User: The target is a DUF6973 domain-containing protein from Delftia acidovorans, possibly just one domain of it, and the binder is an antibody Fv.

Target: MDPLGLMEELSHIWNIGPWDDLSKKSDNKDALSTAQRKFPRNELHNGKGDAFRHCYWSCIMSLRIGVDQAKSVGDTHEEYGAKAGQAKKEEIMDLHNNQKGRNCSLSSKTKNDCENNCQDSLDDGGLRFIDRDSGALTTSQDWKIP

Starting Fv: VH: EVKLLESGPGLVQPSQTLSLTCTVSGFSLTLNSVSWVRQPPGKGLEWIAAIRDEGVERYNSALKSRLSINRDTSKSQVFLKMNSLQTEDTAIYFCTRQVVSFNLEYWGPGTMVTVSS VL: DIQMTQSPPSLSASLGDKVTITCQASQDIRNRLAWYQQKPGKAPRQLIRYASSLALGTPSRFSGSGSGRDFSFSISNVASEDIASYYCLQRARGLTFGAGTKLEIK

Here is the predicted structure of the unmutated complex.
Amino acid sequence: MDPLGLMEELSHIWNIGPWDDLSKKSDNKDALSTAQRKFPRNELHNGKGDAFRHCYWSCIMSLRIGVDQAKSVGDTHEEYGAKAGQAKKEEIMDLHNNQKGRNCSLSSKTKNDCENNCQDSLDDGGLRFIDRDSGALTTSQDWKIP
Amino acid sequence: EVKLLESGPGLVQPSQTLSLTCTVSGFSLTLNSVSWVRQPPGKGLEWIAAIRDEGVERYNSALKSRLSINRDTSKSQVFLKMNSLQTEDTAIYFCTRQVVSFNLEYWGPGTMVTVSS
Amino acid sequence: DIQMTQSPPSLSASLGDKVTITCQASQDIRNRLAWYQQKPGKAPRQLIRYASSLALGTPSRFSGSGSGRDFSFSISNVASEDIASYYCLQRARGLTFGAGTKLEIK
């Protein structure tokens, strides 16, 4: 089942090749389920959970297909979101978190490493999300342990 | 390939200001934090300062009054200044990349700074 | 600020021994602790992150454990290439190294 538009998926396929289509869907499913386990539902859209999800998605994708192909896939995905009416602030947020995820992959060997590195990036204020109350693009204010 | 390289004056006199440069390649300063760590001869490691990917500066509290850190992201350089040098500031100074909280994984070779008259 | 108390300051071991180094944090840092090896004249090398996870390329004879305030690092089957100084590092609030432990082989 492909919830994305078929024409947009065909463009992404050329960026990552025909072999990587299933890994893109698997990576997206893994990232969503991992974020759902770690964050409350109200943080999964534009909140902390969304920031984690993009970081983790980009991290695990980079482990499988390399950072350059992961960048191409991520950038194309966000471009399609922008054409579909996604707000500019959300595009900026997602591109940043995707880049942080690709960066996390350079210190990762496994999916569990990606999970830990992206959680720490969120906690350290390295990821961006939209504050629900103000609508402002922000970062974690409490990234350090008390 | 991630690389960091420190450069500095080598020998300086007490009371002078130390200026160190860390030139980096293989990563972006806007997505990575860089720290300075020093090690006096025969002694342990001491974290000095960091500049985070968003530009926030962090300092070792004992040294803060003498330190400033800044960067030029377009030149891939991080700068450390330390005022009022004393002989106790003699050390090897390392710069290191921090990807996430516990990952000072990439270190430069270090540069020796000797504070002596 | 978080203070790190590392012990012992030095160790002497025979080849094949198991050695253990400890670090205690002045406050709860959960798992935000790493262990570093430094050979003479070289930059430090990360061995363990998140208290217990091996960094890339770390041999399995190295291990770490602990959470909260009390942490341990062990080398099983000590080899001659393990002659080095070892440091813990907390990253919960700023960065604080332990004082270090020098390992010698007798």

Where is the site?

Advisor: It covers the target's helical stretches H96 to S107 and N112 to D124, adjoining loops, and the T139 to P146 tail. Numbering is sequential along each chain, with antibody residues marked heavy or light and the target's unmarked. All structures and outcomes here are computed predictions about the interface, not measurements.

User: Heavy R52 hydrogen-bonds to D124's backbone and rests on W143. Light I29 grazes I145, and light R93 brushes K144 and P146. Is binding better after heavy R52W + light I29F + light R93Y, or not?

Advisor: Not. It's predicted to be worse. The mutant has no reliable pose, perhaps because three new aromatic rings crowd the target's tail.

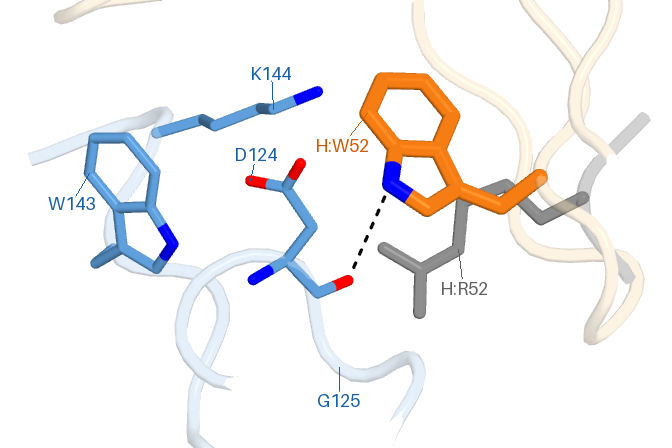
Heavy R52W near D124 and W143, with the old side chain gray, the new one orange and target residues blue. Each close-up shows one of several predicted models, with close polar atoms joined by dashes; the text counts only contacts that most of the models share.

User: Heavy R58 lies against W143, and heavy S101 hydrogen-bonds to D124. Can you tell me how binding shifts, if at all, with heavy R58K + S101I?

Advisor: It shifts downward in the prediction, with no settled placement. Isoleucine has no hydroxyl to offer D124, which may contribute.

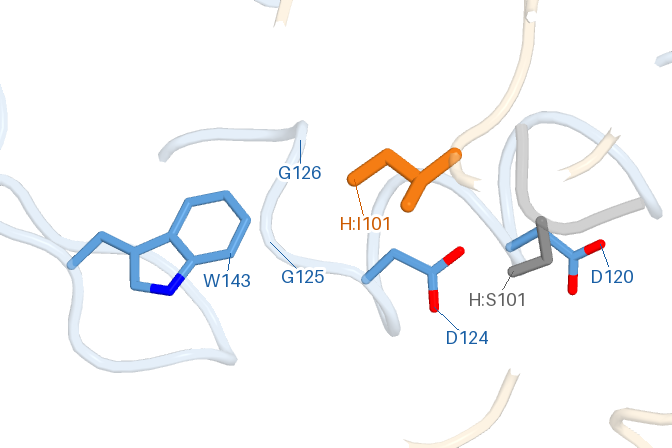
Heavy S101I near D120, D124 and W143.

User: Heavy R52 meets D124 and W143, while heavy N103 only skims N117. Would heavy R52W + N103S make the binder better?

Advisor: Probably not; it looks worse, and its pose is uncertain. Both mutants carrying heavy W52 lose, hinting that the ring fits poorly, though neither isolates it.

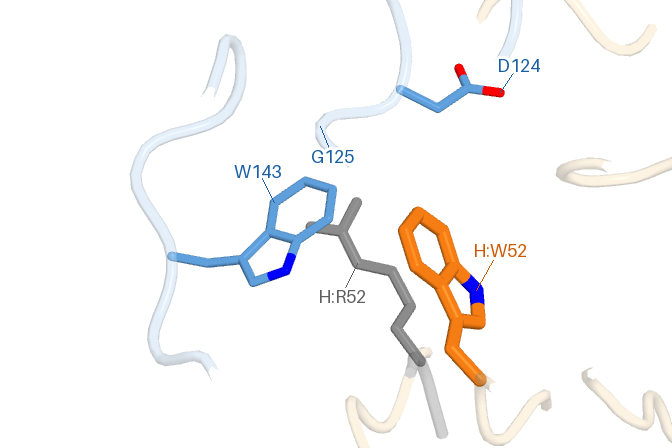
Heavy R52W beside D124, G125 and W143.

User: Light Y50 lies on N116 and D120, hydrogen-bonding to N117 and D120. Light A92 touches I145. Is binding better after light Y50D + A92I, or not?

Advisor: Not. It's modelled as worse, without a dependable pose. Aspartate gives up the ring and would put negative charge beside D120, a plausible cause.

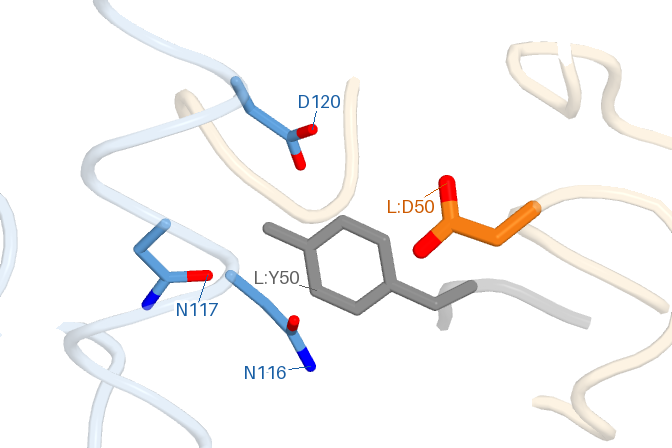
Light Y50D near N116, N117 and D120.

User: Heavy E105 hydrogen-bonds to S107, and light R91 has no lasting contact. How does binding shift, if at all, with heavy E105S + light R91I?

Advisor: Downward, by prediction, and no clear pose emerges. Serine may be too short to reach S107, and losing arginine may hurt near an acidic helix.

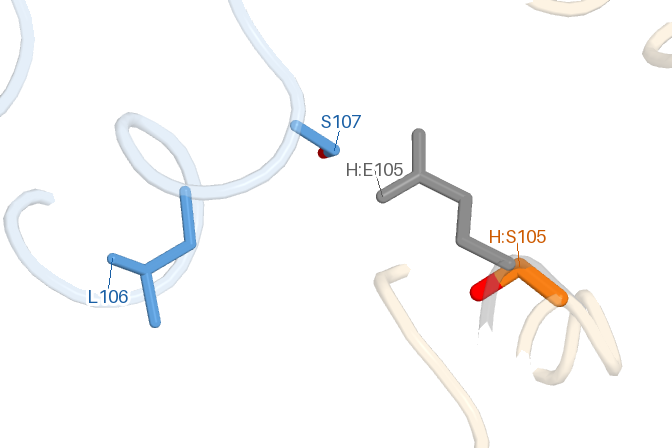
Heavy E105S near L106 and S107.

User: Heavy S101 bonds to D124, and heavy Y106 just reaches L106. Would heavy S101L + Y106K make the binder better?

Advisor: Probably not; it looks worse and lacks a trustworthy placement. As with isoleucine, a larger, nonpolar side chain seems ill suited to D124's carboxylate, although both come with other substitutions.

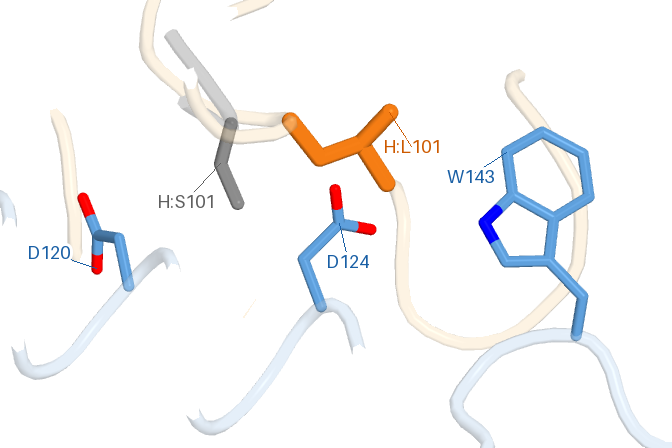
Heavy S101L near D120, D124 and W143.

User: Heavy L31 leans on Q99 and K100, its backbone bonding to K100 and N103. Heavy V100 sits against N117 and D120, and light Y50 bonds to both. Is binding better after heavy L31F + heavy V100P + light Y50L, or not?

Advisor: Not. The prediction is worse, with the pose unresolved. Proline could distort CDR-H3, and leucine cannot make tyrosine's hydrogen bonds, but the effects are inseparable.

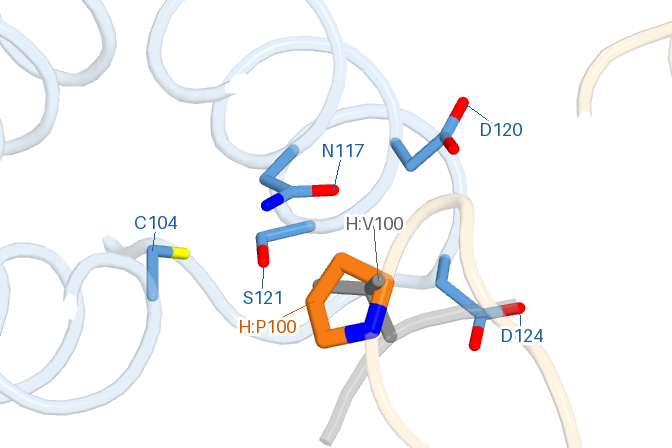
Heavy V100P near C104, N117, D120 and S121.

User: Heavy L31 contacts Q99, K100 and N103, and heavy D53 forms a salt bridge with K100. How does binding shift with heavy L31Q + D53S?

Advisor: The computed shift is downward, with no convincing pose. Losing both a nonpolar contact and the charge pair probably loosens the hold around K100.

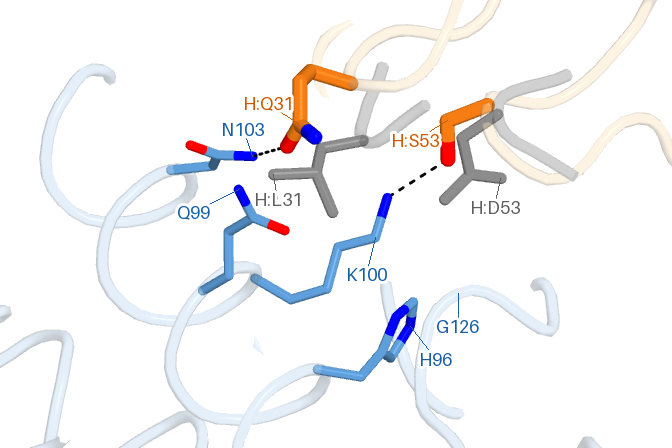
Heavy L31Q + D53S near Q99, K100 and N103.

User: Heavy N32 hydrogen-bonds to N103, while heavy V56 makes no regular contact. Would heavy N32S + V56I make the binder better?

Advisor: Probably, yes, and this mutant becomes the parent sequence. Heavy S32 lets go of the target, but the longer heavy I56 reaches W143. The pose moves, adding salt bridges from heavy E54 to K100 and light R91 to D124. These gains may outweigh the lost bond and heavy R52's new closeness to the like-charged K100.

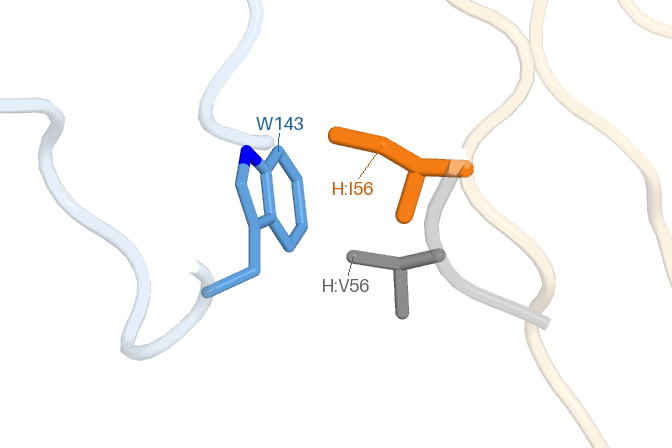
Heavy V56I beside W143.

User: Heavy R97 grazes L106, heavy V99 rests on N103 and S107, and light R32 forms salt bridges with D120 and D123. Is binding better after heavy R97W + heavy V99L + light R32H, or not?

Advisor: Not. It's predicted to be far worse, and no firm pose appears. Larger side chains in CDR-H3 may crowd the helix. Histidine probably also gives up the salt bridges, but its share is unknown.

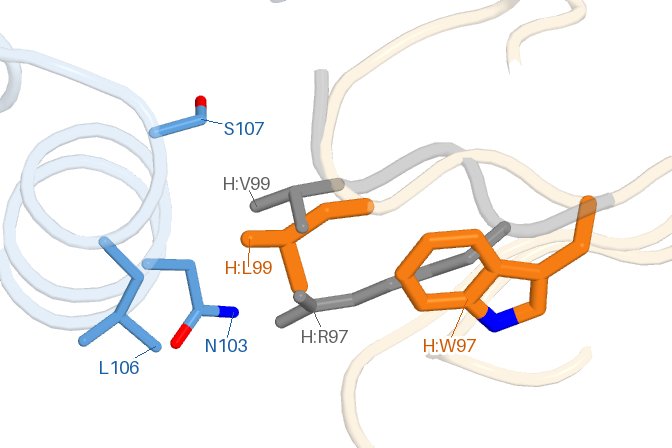
Heavy V99L + R97W near N103, L106 and S107.

User: Heavy D53 pairs with K100, and light R32 with D120 and D123. How does binding shift with heavy D53S + light R32D?

Advisor: Sharply downward in the model, leaving the placement in doubt. The likely reason is electrostatic: K100 loses a partner, while light D32 would face two other aspartates.

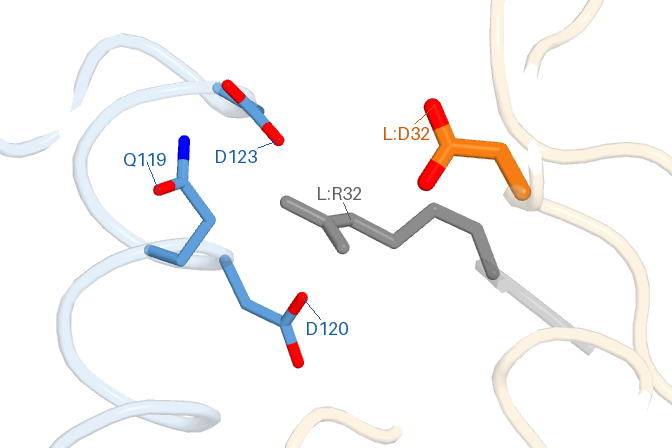
Light R32D near Q119, D120 and D123.

User: Light R32 pairs with D120 and D123, and light Y50 contacts N116, N117 and D120. Would light R32K + Y50W make the binder better?

Advisor: Probably, yes; it looks far better and is the new parent sequence. Light K32 keeps both salt bridges. Light W50 spreads across D113, N116 and N117 and still hydrogen-bonds to D120, while heavy V100 now touches N103. Broader ring coverage with the charge pairs intact may explain the gain, though the two substitutions share the credit.

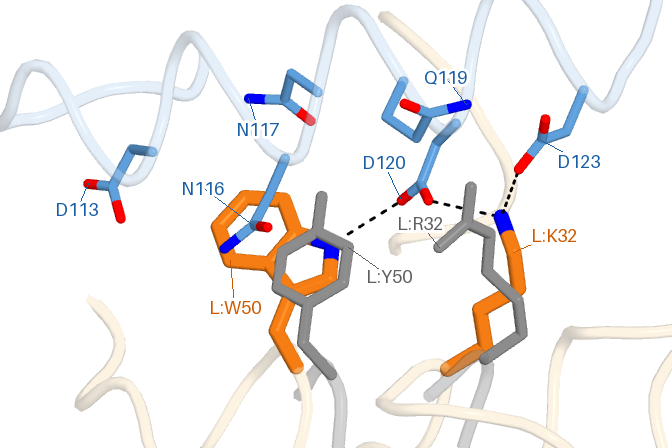
Light Y50W + R32K near D113, N116, N117, D120 and D123.

User: Heavy R52 meets D124's backbone and W143 but lies near K100. Heavy Q98 has no persistent contact. Is binding better after heavy R52N + Q98G, or not?

Advisor: Better, yes, as predicted, so this becomes the parent sequence. Neither new residue holds the target steadily, but the pose shifts. Heavy E54 pairs with R128, heavy R58 reaches I145, and heavy V99's backbone bonds to N103. Heavy I56 leaves W143, and heavy V100 leaves N103. Relieving repulsion with K100 may help, as may glycine's flexibility.

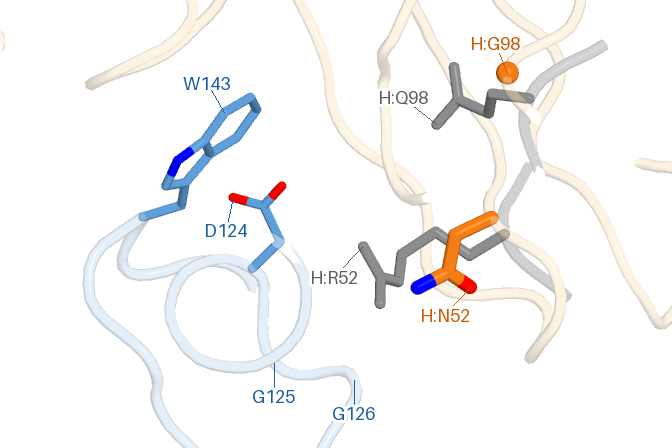
Heavy R52N + Q98G near D124, G125, G126 and W143.

User: Heavy E54 forms salt bridges with K100 and R128, light R30 with D123, and light K32 with D120 and D123. How does binding shift with heavy E54N + light R30Y + light K32H?

Advisor: It shifts upward in the prediction, and the mutant takes over as the parent sequence. Heavy N54 hydrogen-bonds to K100 and the backbones of G125 and G126. Light Y30 rests on I145, and light H32 on K144. Heavy T30, L31 and N52 gain contacts with K100, Q99 and D124 respectively, while heavy R58, heavy V99 and light N31 lose theirs with I145, L106 and N116. A closer fit to the glycine loop and tail seems to outweigh the lost salt bridges, so light position 32 need not be positive in this setting.

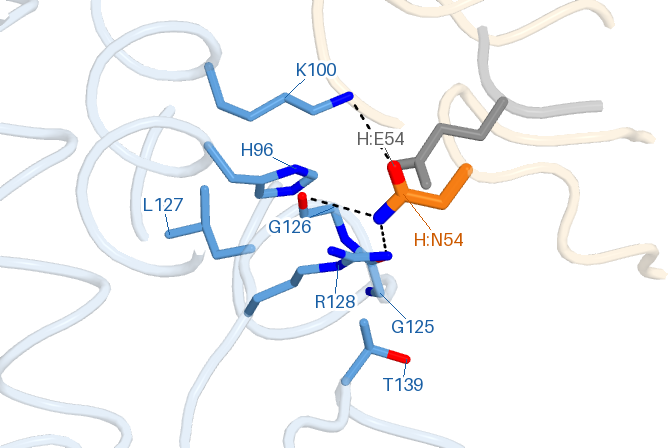
Heavy E54N near K100, G125, G126 and R128.

User: Which design is best overall?

Advisor: That latest parent sequence, predicted to be far better than the start, with a confidently modelled interface. It carries heavy N32S + R52N + E54N + V56I + Q98G and light R30Y + R32H + Y50W.

Its sequence: VH: EVKLLESGPGLVQPSQTLSLTCTVSGFSLTLSSVSWVRQPPGKGLEWIAAINDNGIERYNSALKSRLSINRDTSKSQVFLKMNSLQTEDTAIYFCTRGVVSFNLEYWGPGTMVTVSS VL: DIQMTQSPPSLSASLGDKVTITCQASQDIYNHLAWYQQKPGKAPRQLIRWASSLALGTPSRFSGSGSGRDFSFSISNVASEDIASYYCLQRARGLTFGAGTKLEIK

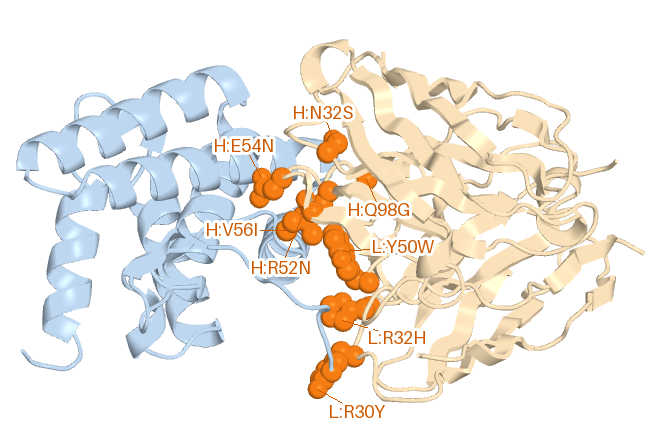
The whole final complex, target pale blue and binder pale orange, with side chains that differ from the start as orange spheres.

User: What does this target want from a binder?

Advisor: Along the acidic helix, the predictions favor a broad aromatic that can donate a hydrogen bond at light 50, flanked by light R49 pairing with D113 and light R91 with D120. They favor a small hydroxyl side chain at heavy 101 for D124, and compact valines at heavy 99 and 100 against the helices.

Around K100 and the glycine loop, they favor acidic heavy D53 with neutral asparagines at heavy 52 and 54, while heavy E105 bonds to S107. The tail offers packing surface: heavy R58 and F102 meet W143, light H32 meets K144, and light Y30, A92 and R93 meet I145.

Since substitutions always come in groups, each preference is an inference. The predictions discourage aspartate at light 32 or 50, tryptophan at heavy 52, larger nonpolar residues at heavy 101, bulk or proline at heavy 97, 99 and 100, and removing the charge of heavy D53.